Interviewer: A tryptophan stands out on one helix of this target, a DUF1273 domain-containing protein from Clostridia. What are we starting with?

The target sequence is: MVIAFLGHSDFIGWAEYESTMMHLLKAIIGEEAVDFYLGGYGNFDSFAYECCRKYKLNNKRCNLVFVTPYVTEEYQRTRLQYEKERYDCILYPEIEDKPLRFAITYRNRAMIDSADVVIAYIRKTYGGAYKTYRYAIGKNKTVINLADEEALQRFCI

The starting minibinder, of 66 residues, is: MNLEEYIKRMQKINRDHAEREQELYAGGEPTEQSKKEYVEAADKKDRRQYELSEQYVADKAEAAKQ

Structure prediction before any mutation:
């Protein structure tokens, strides 16, 4: 099972949503093996990383997967060597043929394309996170938006 | 604290971390020591963000008792 995470870089609900996230992860994953696809940028990404790391403390059949935003030699030699220290493995999306200024967009789409479930925090109808959220919806992905109380009720949360 | 102050403090945490990252990147090829320092810095940033968020939620809850 692959779970991807998508939310606003100005996310402020760490303490409000931690319990909800942990219960949601348990409900979605059950007893399955899981790969957490993580992007590492912004407040929601940091929140997701911390929740997944806590989940891993009690669940051995999971991996923290960093989906690198860049595949250039300079990035791989420097910044990626540091990111490797916080994850179980690195995913190299096929984005080398894309304009570098759009690397984050294409990395995010690669995460969504591979995901079985997308856990989101989307409250705004603009910006990069919202555009990626619309992409996920257009691909008919299972998207659970933490900002949507009705969607959470379907998981008894 | 109110929402505006929370946002300002969160932005400062993020800026402080970005400055630390630039210092580590500028130090040449990654070493085992600089990688350890990176993990410690990243964990510190996550802890600061979490603690700030806890304070904000507590302040909201206290204000709601009015």
């Amino acid at each position: 099972m692959v779970i991807a995470f998508l939310g606003h870089s100005d996310f402020i609900g760490w303490a409000e949503y931690e319990s909800t996230m942990m219960h949601l992860l348990k409900a979605i994953i059950g007893e399955e093996a899981v790969d957490f696809y993580l992007g590492g940028y912004g407040n929601f990404d940091s929140f997701a990383y911390e929740c997944c790391r806590k989940y891993k403390l009690n669940n051995k059949r999971c991996n923290l997967v960093f989906v690198t935003p860049y595949v250039t030699e300079e990035y791989q030699r420097t910044r990626l060597q540091y990111e490797k220290e916080r994850y179980d493995c690195i995913l190299y999306p096929e984005i080398e043929d894309k304009p570098l200024r759009f690397a984050i967009t294409y990395r995010n789409r690669a995460m969504i394309d591979s995901a079985d479930v997308v856990i989101a925090y989307i409250r705004k109808t603009y910006g990069g996170a919202y555009k990626t959220y619309r992409y996920a919806i257009g691909k008919n992905k299972t998207v659970i938006n933490l900002a949507d109380e009705e969607a959470l009720q379907r998981f008894c949360i | 604290m109110n929402l505006e102050e929370y946002i300002k403090r969160m932005q400062k945490i993020n800026r402080d971390h970005a400055e630390r990252e630039q210092e580590l990147y500028a130090g040449g090829e990654p070493t085992e020591q600089s990688k350890k320092e990176y993990v410690e810095a990243a964990d510190k940033k996550d802890r600061r963000q979490y603690e700030l968020s806890e304070q904000y939620v507590a302040d909201k809850a206290e204000a709601a008792k009015q």

Designer: Two binder helices, joined by a loop, lie across a site that includes that tryptophan, W14, along with the target's Y82 and several arginines. Every structure and binding effect here is computed, with nothing measured.

Interviewer: The first trial is Y25W/S34M. Would it tighten or loosen the grip on the target?

Designer: Loosen it, the prediction says. The binder's Y25, on the first helix, rests against target R79 and Y82, while its S34, on the second, hydrogen-bonds to Y82. The variant has no reliable placement. Two larger side chains may crowd Y82, but neither swap can be singled out.

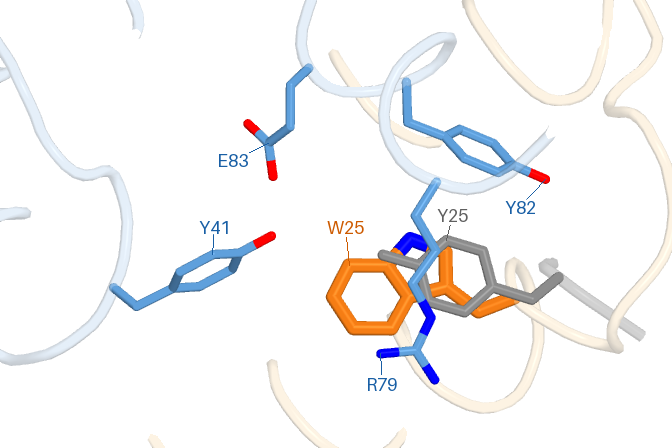
Y25W beside target R79, Y82 and E83, with the old side chain gray, the new one orange and target residues blue. Throughout, dashed lines are the polar contacts of just the one model drawn; the discussion ignores those that don't recur across predictions.

Interviewer: With Y25F alone, does the binder become less sticky?

Designer: Yes, it is predicted to be less sticky, and its position becomes uncertain. Phenylalanine keeps the ring that lies against target R79 and Y82, dropping only the hydroxyl. That hydroxyl has no evident bonding partner on the target, so the contacts leave this unexplained.

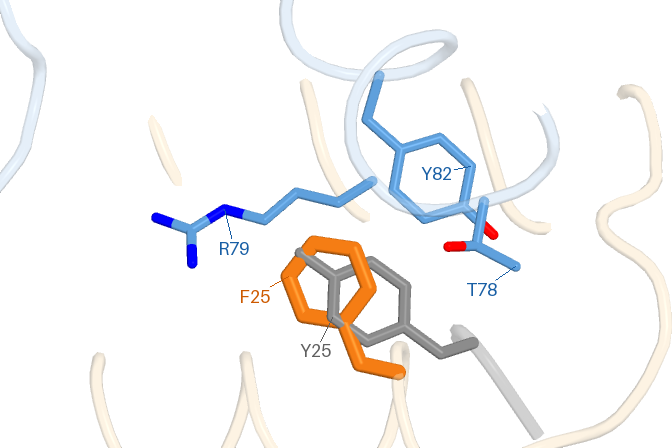
Y25F near target T78, R79 and Y82.

Interviewer: Is Y6H worth pursuing for binding?

Designer: No, its predicted binding is far worse. On the binder's first helix, Y6 leans on target I12 and hydrogen-bonds to that loop residue's backbone. With histidine, no convincing complex forms. The shorter, more polar ring probably cannot both reach the backbone and cover the isoleucine.

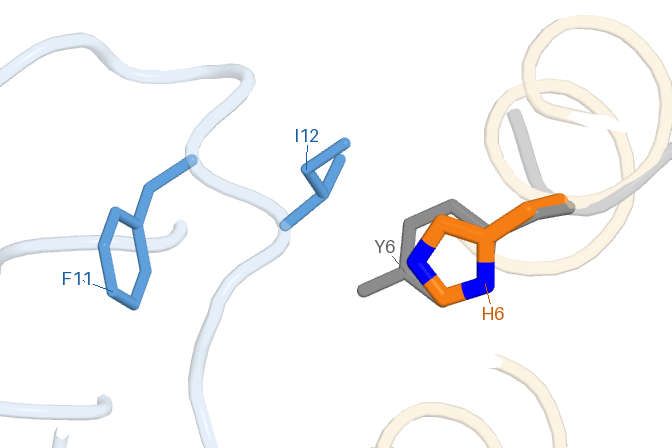
Y6H, overlaid on the earlier pose, near target F11 and I12.

Interviewer: In which direction does Q22S push binding?

Designer: Nowhere much, as computed. Neither glutamine nor serine at this spot on the binder's first helix keeps lasting contact with the target, so shortening it presumably costs little.

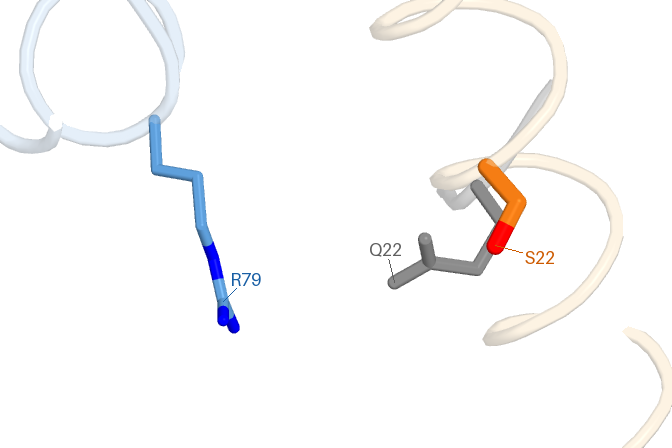
Q22S near target R79.

Interviewer: Would A42D tighten or loosen the grip?

Designer: Loosen it greatly in the prediction. The binder's A42, on the second helix, sits against target R86. Aspartate might seem a natural partner for arginine, yet the variant has no dependable pose. Perhaps a charge is hard to accommodate there, beside the binder's already acidic D43 and D46.

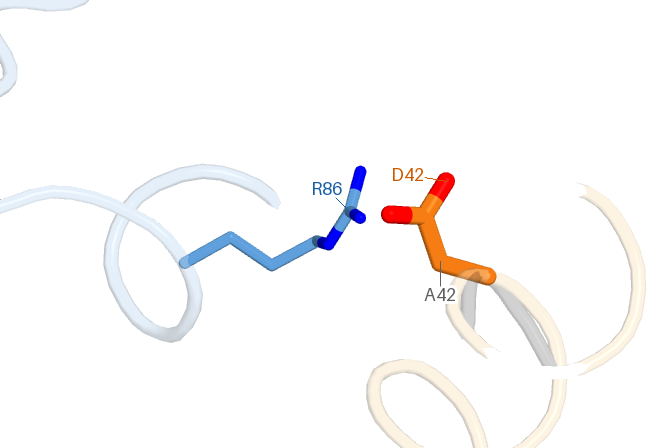
A42D, overlaid on the earlier pose, beside target R86.

Interviewer: Does Y25F/Q49M make the binder less sticky?

Designer: No, it is predicted to be much stickier, and becomes the best design so far. The binder's F25 keeps the tyrosine's contacts with target R79 and Y82. On the second helix, M49 gives up the glutamine's hydrogen bond to target N43 but stays against W14. Elsewhere, binder M10 joins in on W14, binder Y50 meets target E18, and binder E21 trades an unfavorable approach to target E83 for a salt bridge with R79.

Interviewer: How do you read the two swaps?

Designer: Y25F alone scores below the start, so I suspect methionine, whose flexible, nonpolar chain suits a tryptophan face. But Q49M is never tried alone, and the two may depend on each other. Both carry forward.

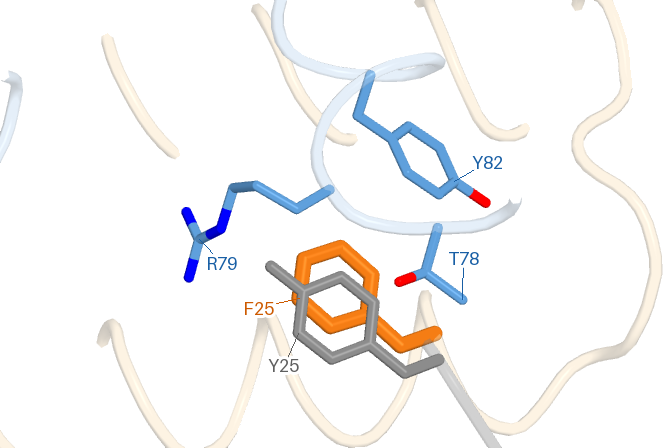
The Y25F swap of this pair, near target T78, R79 and Y82.

Interviewer: Is K35V/Y50R worth pursuing?

Designer: No, it is expected to bind far worse. Both positions are on the binder's second helix. K35 lies along target Y82 and E85, forming a salt bridge with the latter, while Y50 touches target W14, E18 and E50. The variant finds no trustworthy placement. Valine lacks lysine's reach and charge, and arginine removes an aromatic ring beside W14; either could be responsible.

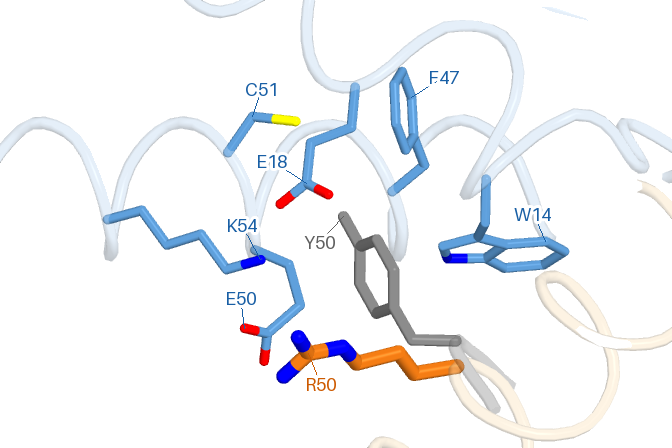
Y50R, overlaid on the earlier pose, near target W14, E18, F47 and E50.

Interviewer: Which way does A42H push binding?

Designer: Upward, in the prediction. Histidine keeps alanine's contact with target R86 and adds a hydrogen bond to it. Binder Y50 also gains contact with target A15 and a hydrogen bond to E18, though binder K35 loses its salt bridge. A compact ring that can accept a hydrogen bond while uncharged plausibly suits arginine. This is now the best design so far.

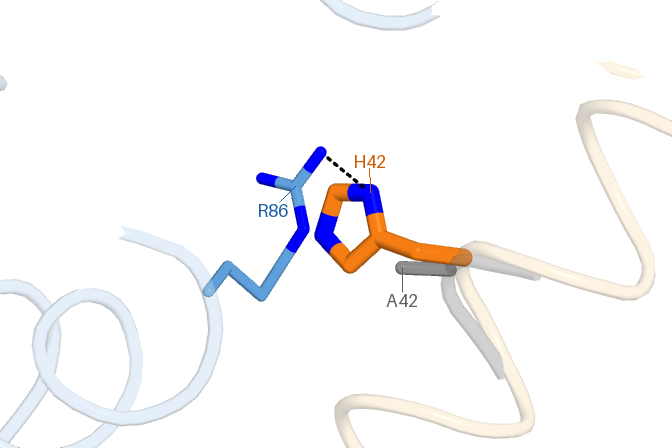
A42H beside target R86.

Interviewer: Would K35Y/H42D tighten or loosen the grip?

Designer: Loosen it sharply, as modelled. The swaps replace the binder's lysine against target Y82 and E85 and its histidine bonded to R86, leaving the binding arrangement uncertain. Aspartate at 42 is already damaging alone in the earlier trial, so this says little about tyrosine at 35.

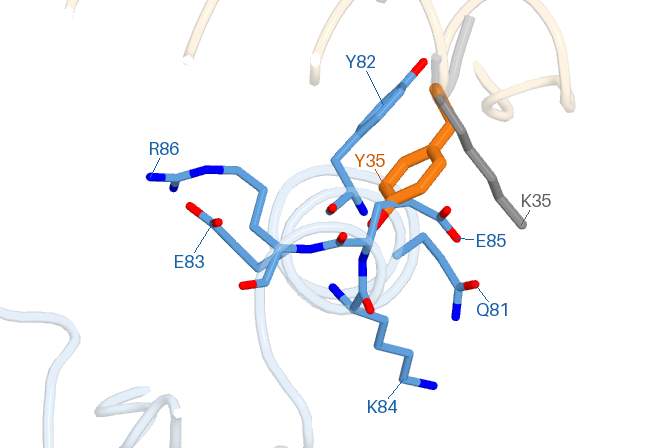
K35Y, overlaid on the earlier pose, near target Q81, Y82, E85 and R86.

Interviewer: With E29N/K35H, does the binder become less sticky?

Designer: Yes, far less, by prediction. E29, in the binder's loop, only grazes target R77 at this stage, whereas K35 lies against target Y82 and E85. No credible pose emerges. Losing the long lysine seems the likelier cause, though this pair cannot establish that.

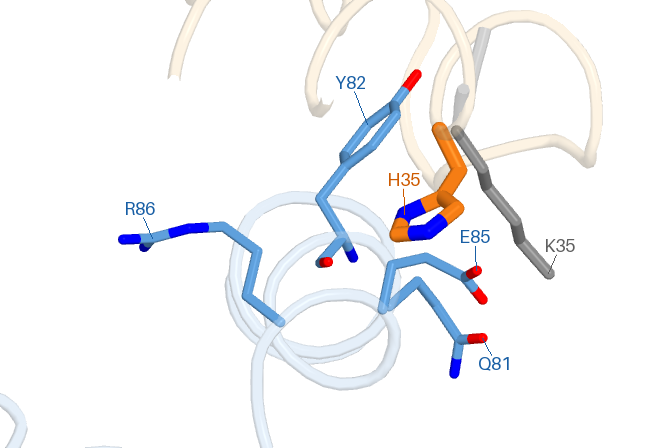
K35H, overlaid on the earlier pose, near target Q81, Y82, E85 and R86.

Interviewer: Is E29K worth pursuing?

Designer: Not for binding, which is computed to be about unchanged. The glutamate's faint contact with target R77 disappears, and lysine finds no regular partner. Tolerance of a charge reversal suggests this loop position contributes little, which strengthens my suspicion about K35H.

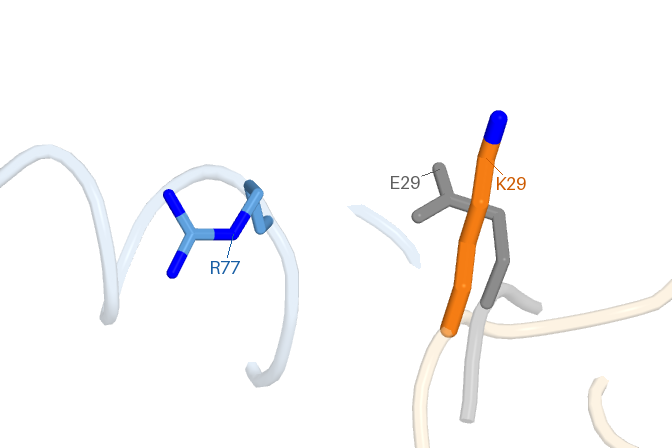
E29K near target R77.

Interviewer: In which direction does F25W push binding?

Designer: It stays about put in the prediction. Tryptophan covers target R79 and Y82 as phenylalanine does. Binder K35 regains its salt bridge to target E85 and binder P30 reaches target T78, but binder E21 and Y38 lose their polar links to R79. These shifts may cancel. The larger ring fits in this design, but F25 stays.

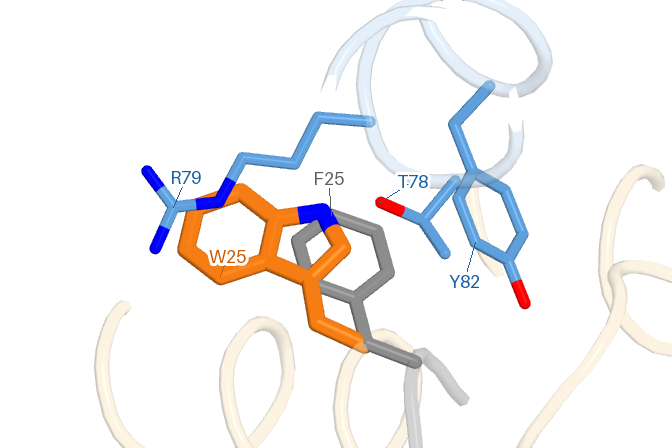
F25W near target T78, R79 and Y82.

Interviewer: Would E29D/Y38E tighten or loosen the grip?

Designer: Loosen it a great deal, computationally. Binder E29 hardly reaches target R77, but Y38, on the second helix, nestles among target Y82, E83 and R86 and hydrogen-bonds to R79 and E83. The variant has no settled pose. Glutamate removes the ring and would put negative charge near E83, making it the main suspect, although it is not tested alone.

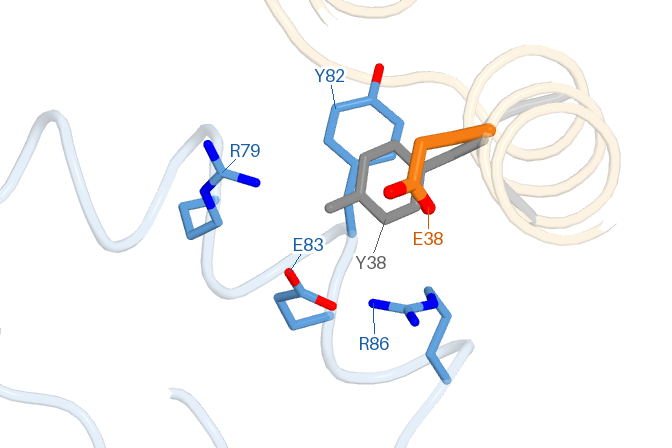
Y38E, overlaid on the earlier pose, among target R79, Y82, E83 and R86.

Interviewer: Does P30V make the binder less sticky?

Designer: No, it is predicted to be about equally sticky. Valine in the binder's loop touches target Q81 and Y82 just as proline does, and binder K35 recovers its salt bridge to target E85. A small nonpolar side chain seems sufficient. The proline is retained.

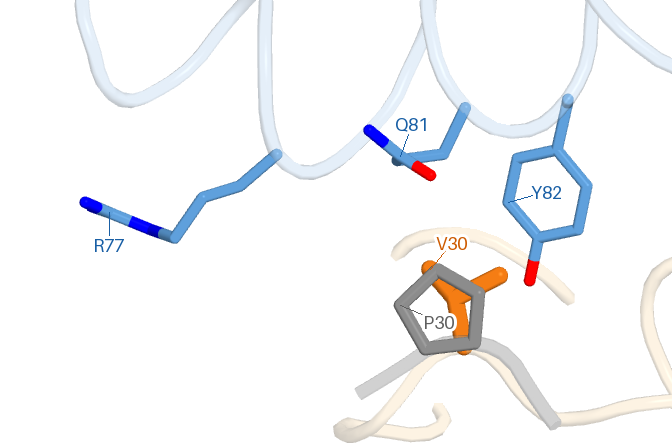
P30V near target R77, Q81 and Y82.

Interviewer: Is S34G/K45R worth pursuing?

Designer: Not for binding; the prediction hardly moves. Glycine at binder position 34 loses serine's hydrogen bond to target Y82 and only brushes the ring. Farther along that helix, R45 keeps lysine's hydrogen bond to target S46 and adds another to N43. Binder K35 also shifts from target Y82 to Q81, and binder Y38 loses its bond to R79. Gains may offset losses, and neither swap is kept.

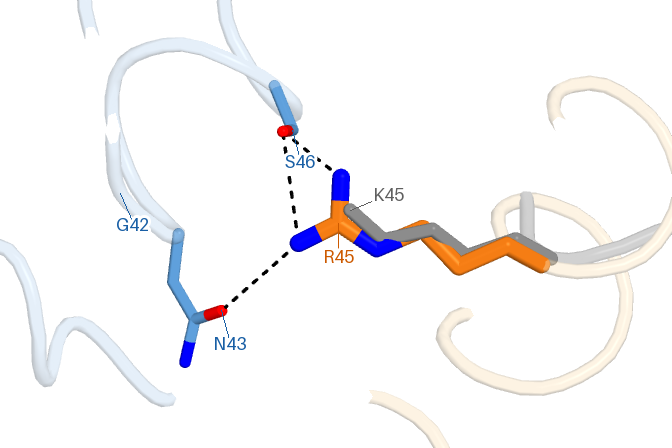
K45R near target G42, N43 and S46.

Interviewer: Which way does M10F/D43Q push binding?

Designer: Downward, as computed. On the binder's first helix, F10 keeps methionine's contacts with target I12 and W14 and also reaches N43. On the second, Q43 loses aspartate's salt bridge to target R53 and makes no lasting replacement. The lost charge pair may outweigh the added contact, or the rigid ring may fit less well.

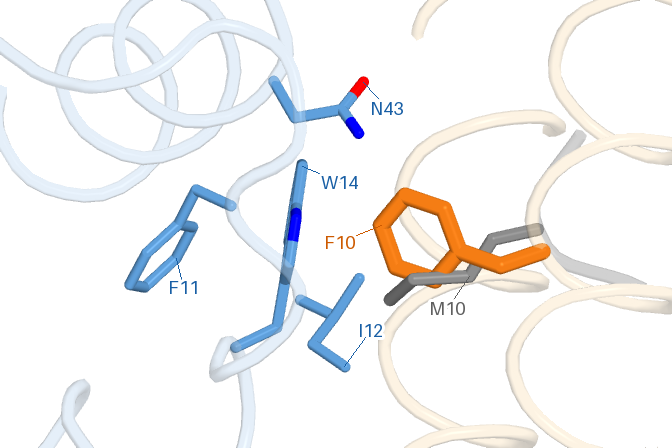
M10F near target F11, I12, W14 and N43.

Interviewer: Would H42F tighten or loosen the grip?

Designer: Loosen it substantially, the prediction says. Phenylalanine still lies against target R86 but cannot hydrogen-bond to it. Binder M10 loses target I12, binder K35 loses target Y82, and binder D43 loses its salt bridge to R53, despite some new contacts elsewhere. Since alanine manages without that hydrogen bond, the bulkier ring probably also disturbs how the binder sits.

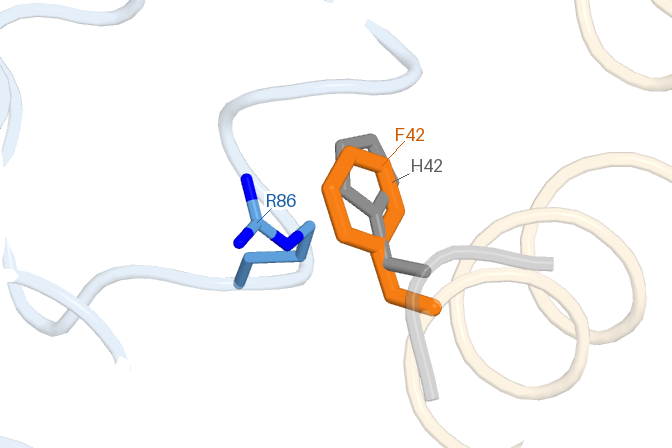
H42F beside target R86.

Interviewer: With D46A, does the binder become less sticky?

Designer: No, it is predicted to be stickier, and the swap is kept. The binder's D46, on the second helix, presses close to target E50, putting negative charges together. Alanine keeps the contact without the charge, so relief of repulsion is the likely explanation.

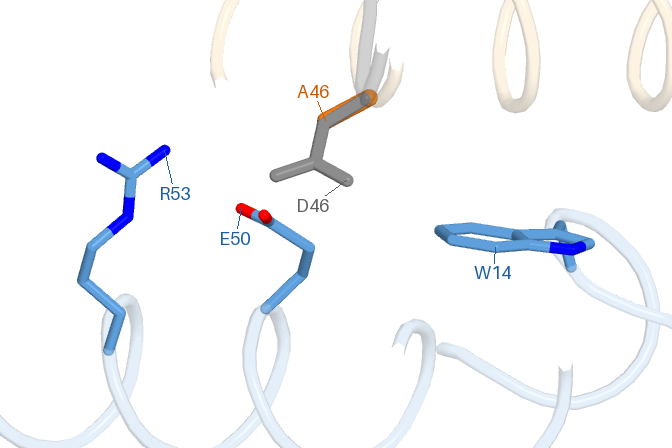
D46A near target W14, E50 and R53.

Interviewer: Which design is best overall?

Designer: The one carrying Y25F/A42H/D46A/Q49M, which has a confidently modelled interface and is predicted to bind far better than the start.

Its sequence is: MNLEEYIKRMQKINRDHAEREQELFAGGEPTEQSKKEYVEAHDKKARRMYELSEQYVADKAEAAKQ

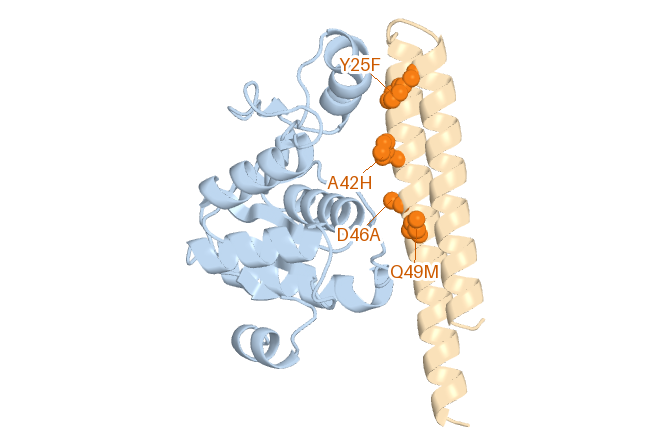
The final complex, with the target pale blue, the binder pale orange and the side chains changed from the start as orange spheres.

Interviewer: What does this target want from a binder?

Designer: The predictions favor largely nonpolar cover for target W14, supplied by binder M10, M49 and Y50, with binder Y6 holding the nearby I12 loop. Around target Y82, they favor an aromatic ring at binder position 25, a small nonpolar residue at 30, and keeping K35 and Y38, although the evidence for those last two comes from paired swaps.

Facing target R86, they prefer histidine at binder position 42, and facing target E50, a small uncharged residue at 46. The salt bridges from binder E21 to target R79 and binder D43 to target R53 look useful, while binder positions 22 and 29 appear tolerant. They argue against histidine at 6, aspartate or phenylalanine at 42, and acidic side chains crowded against the target's glutamates.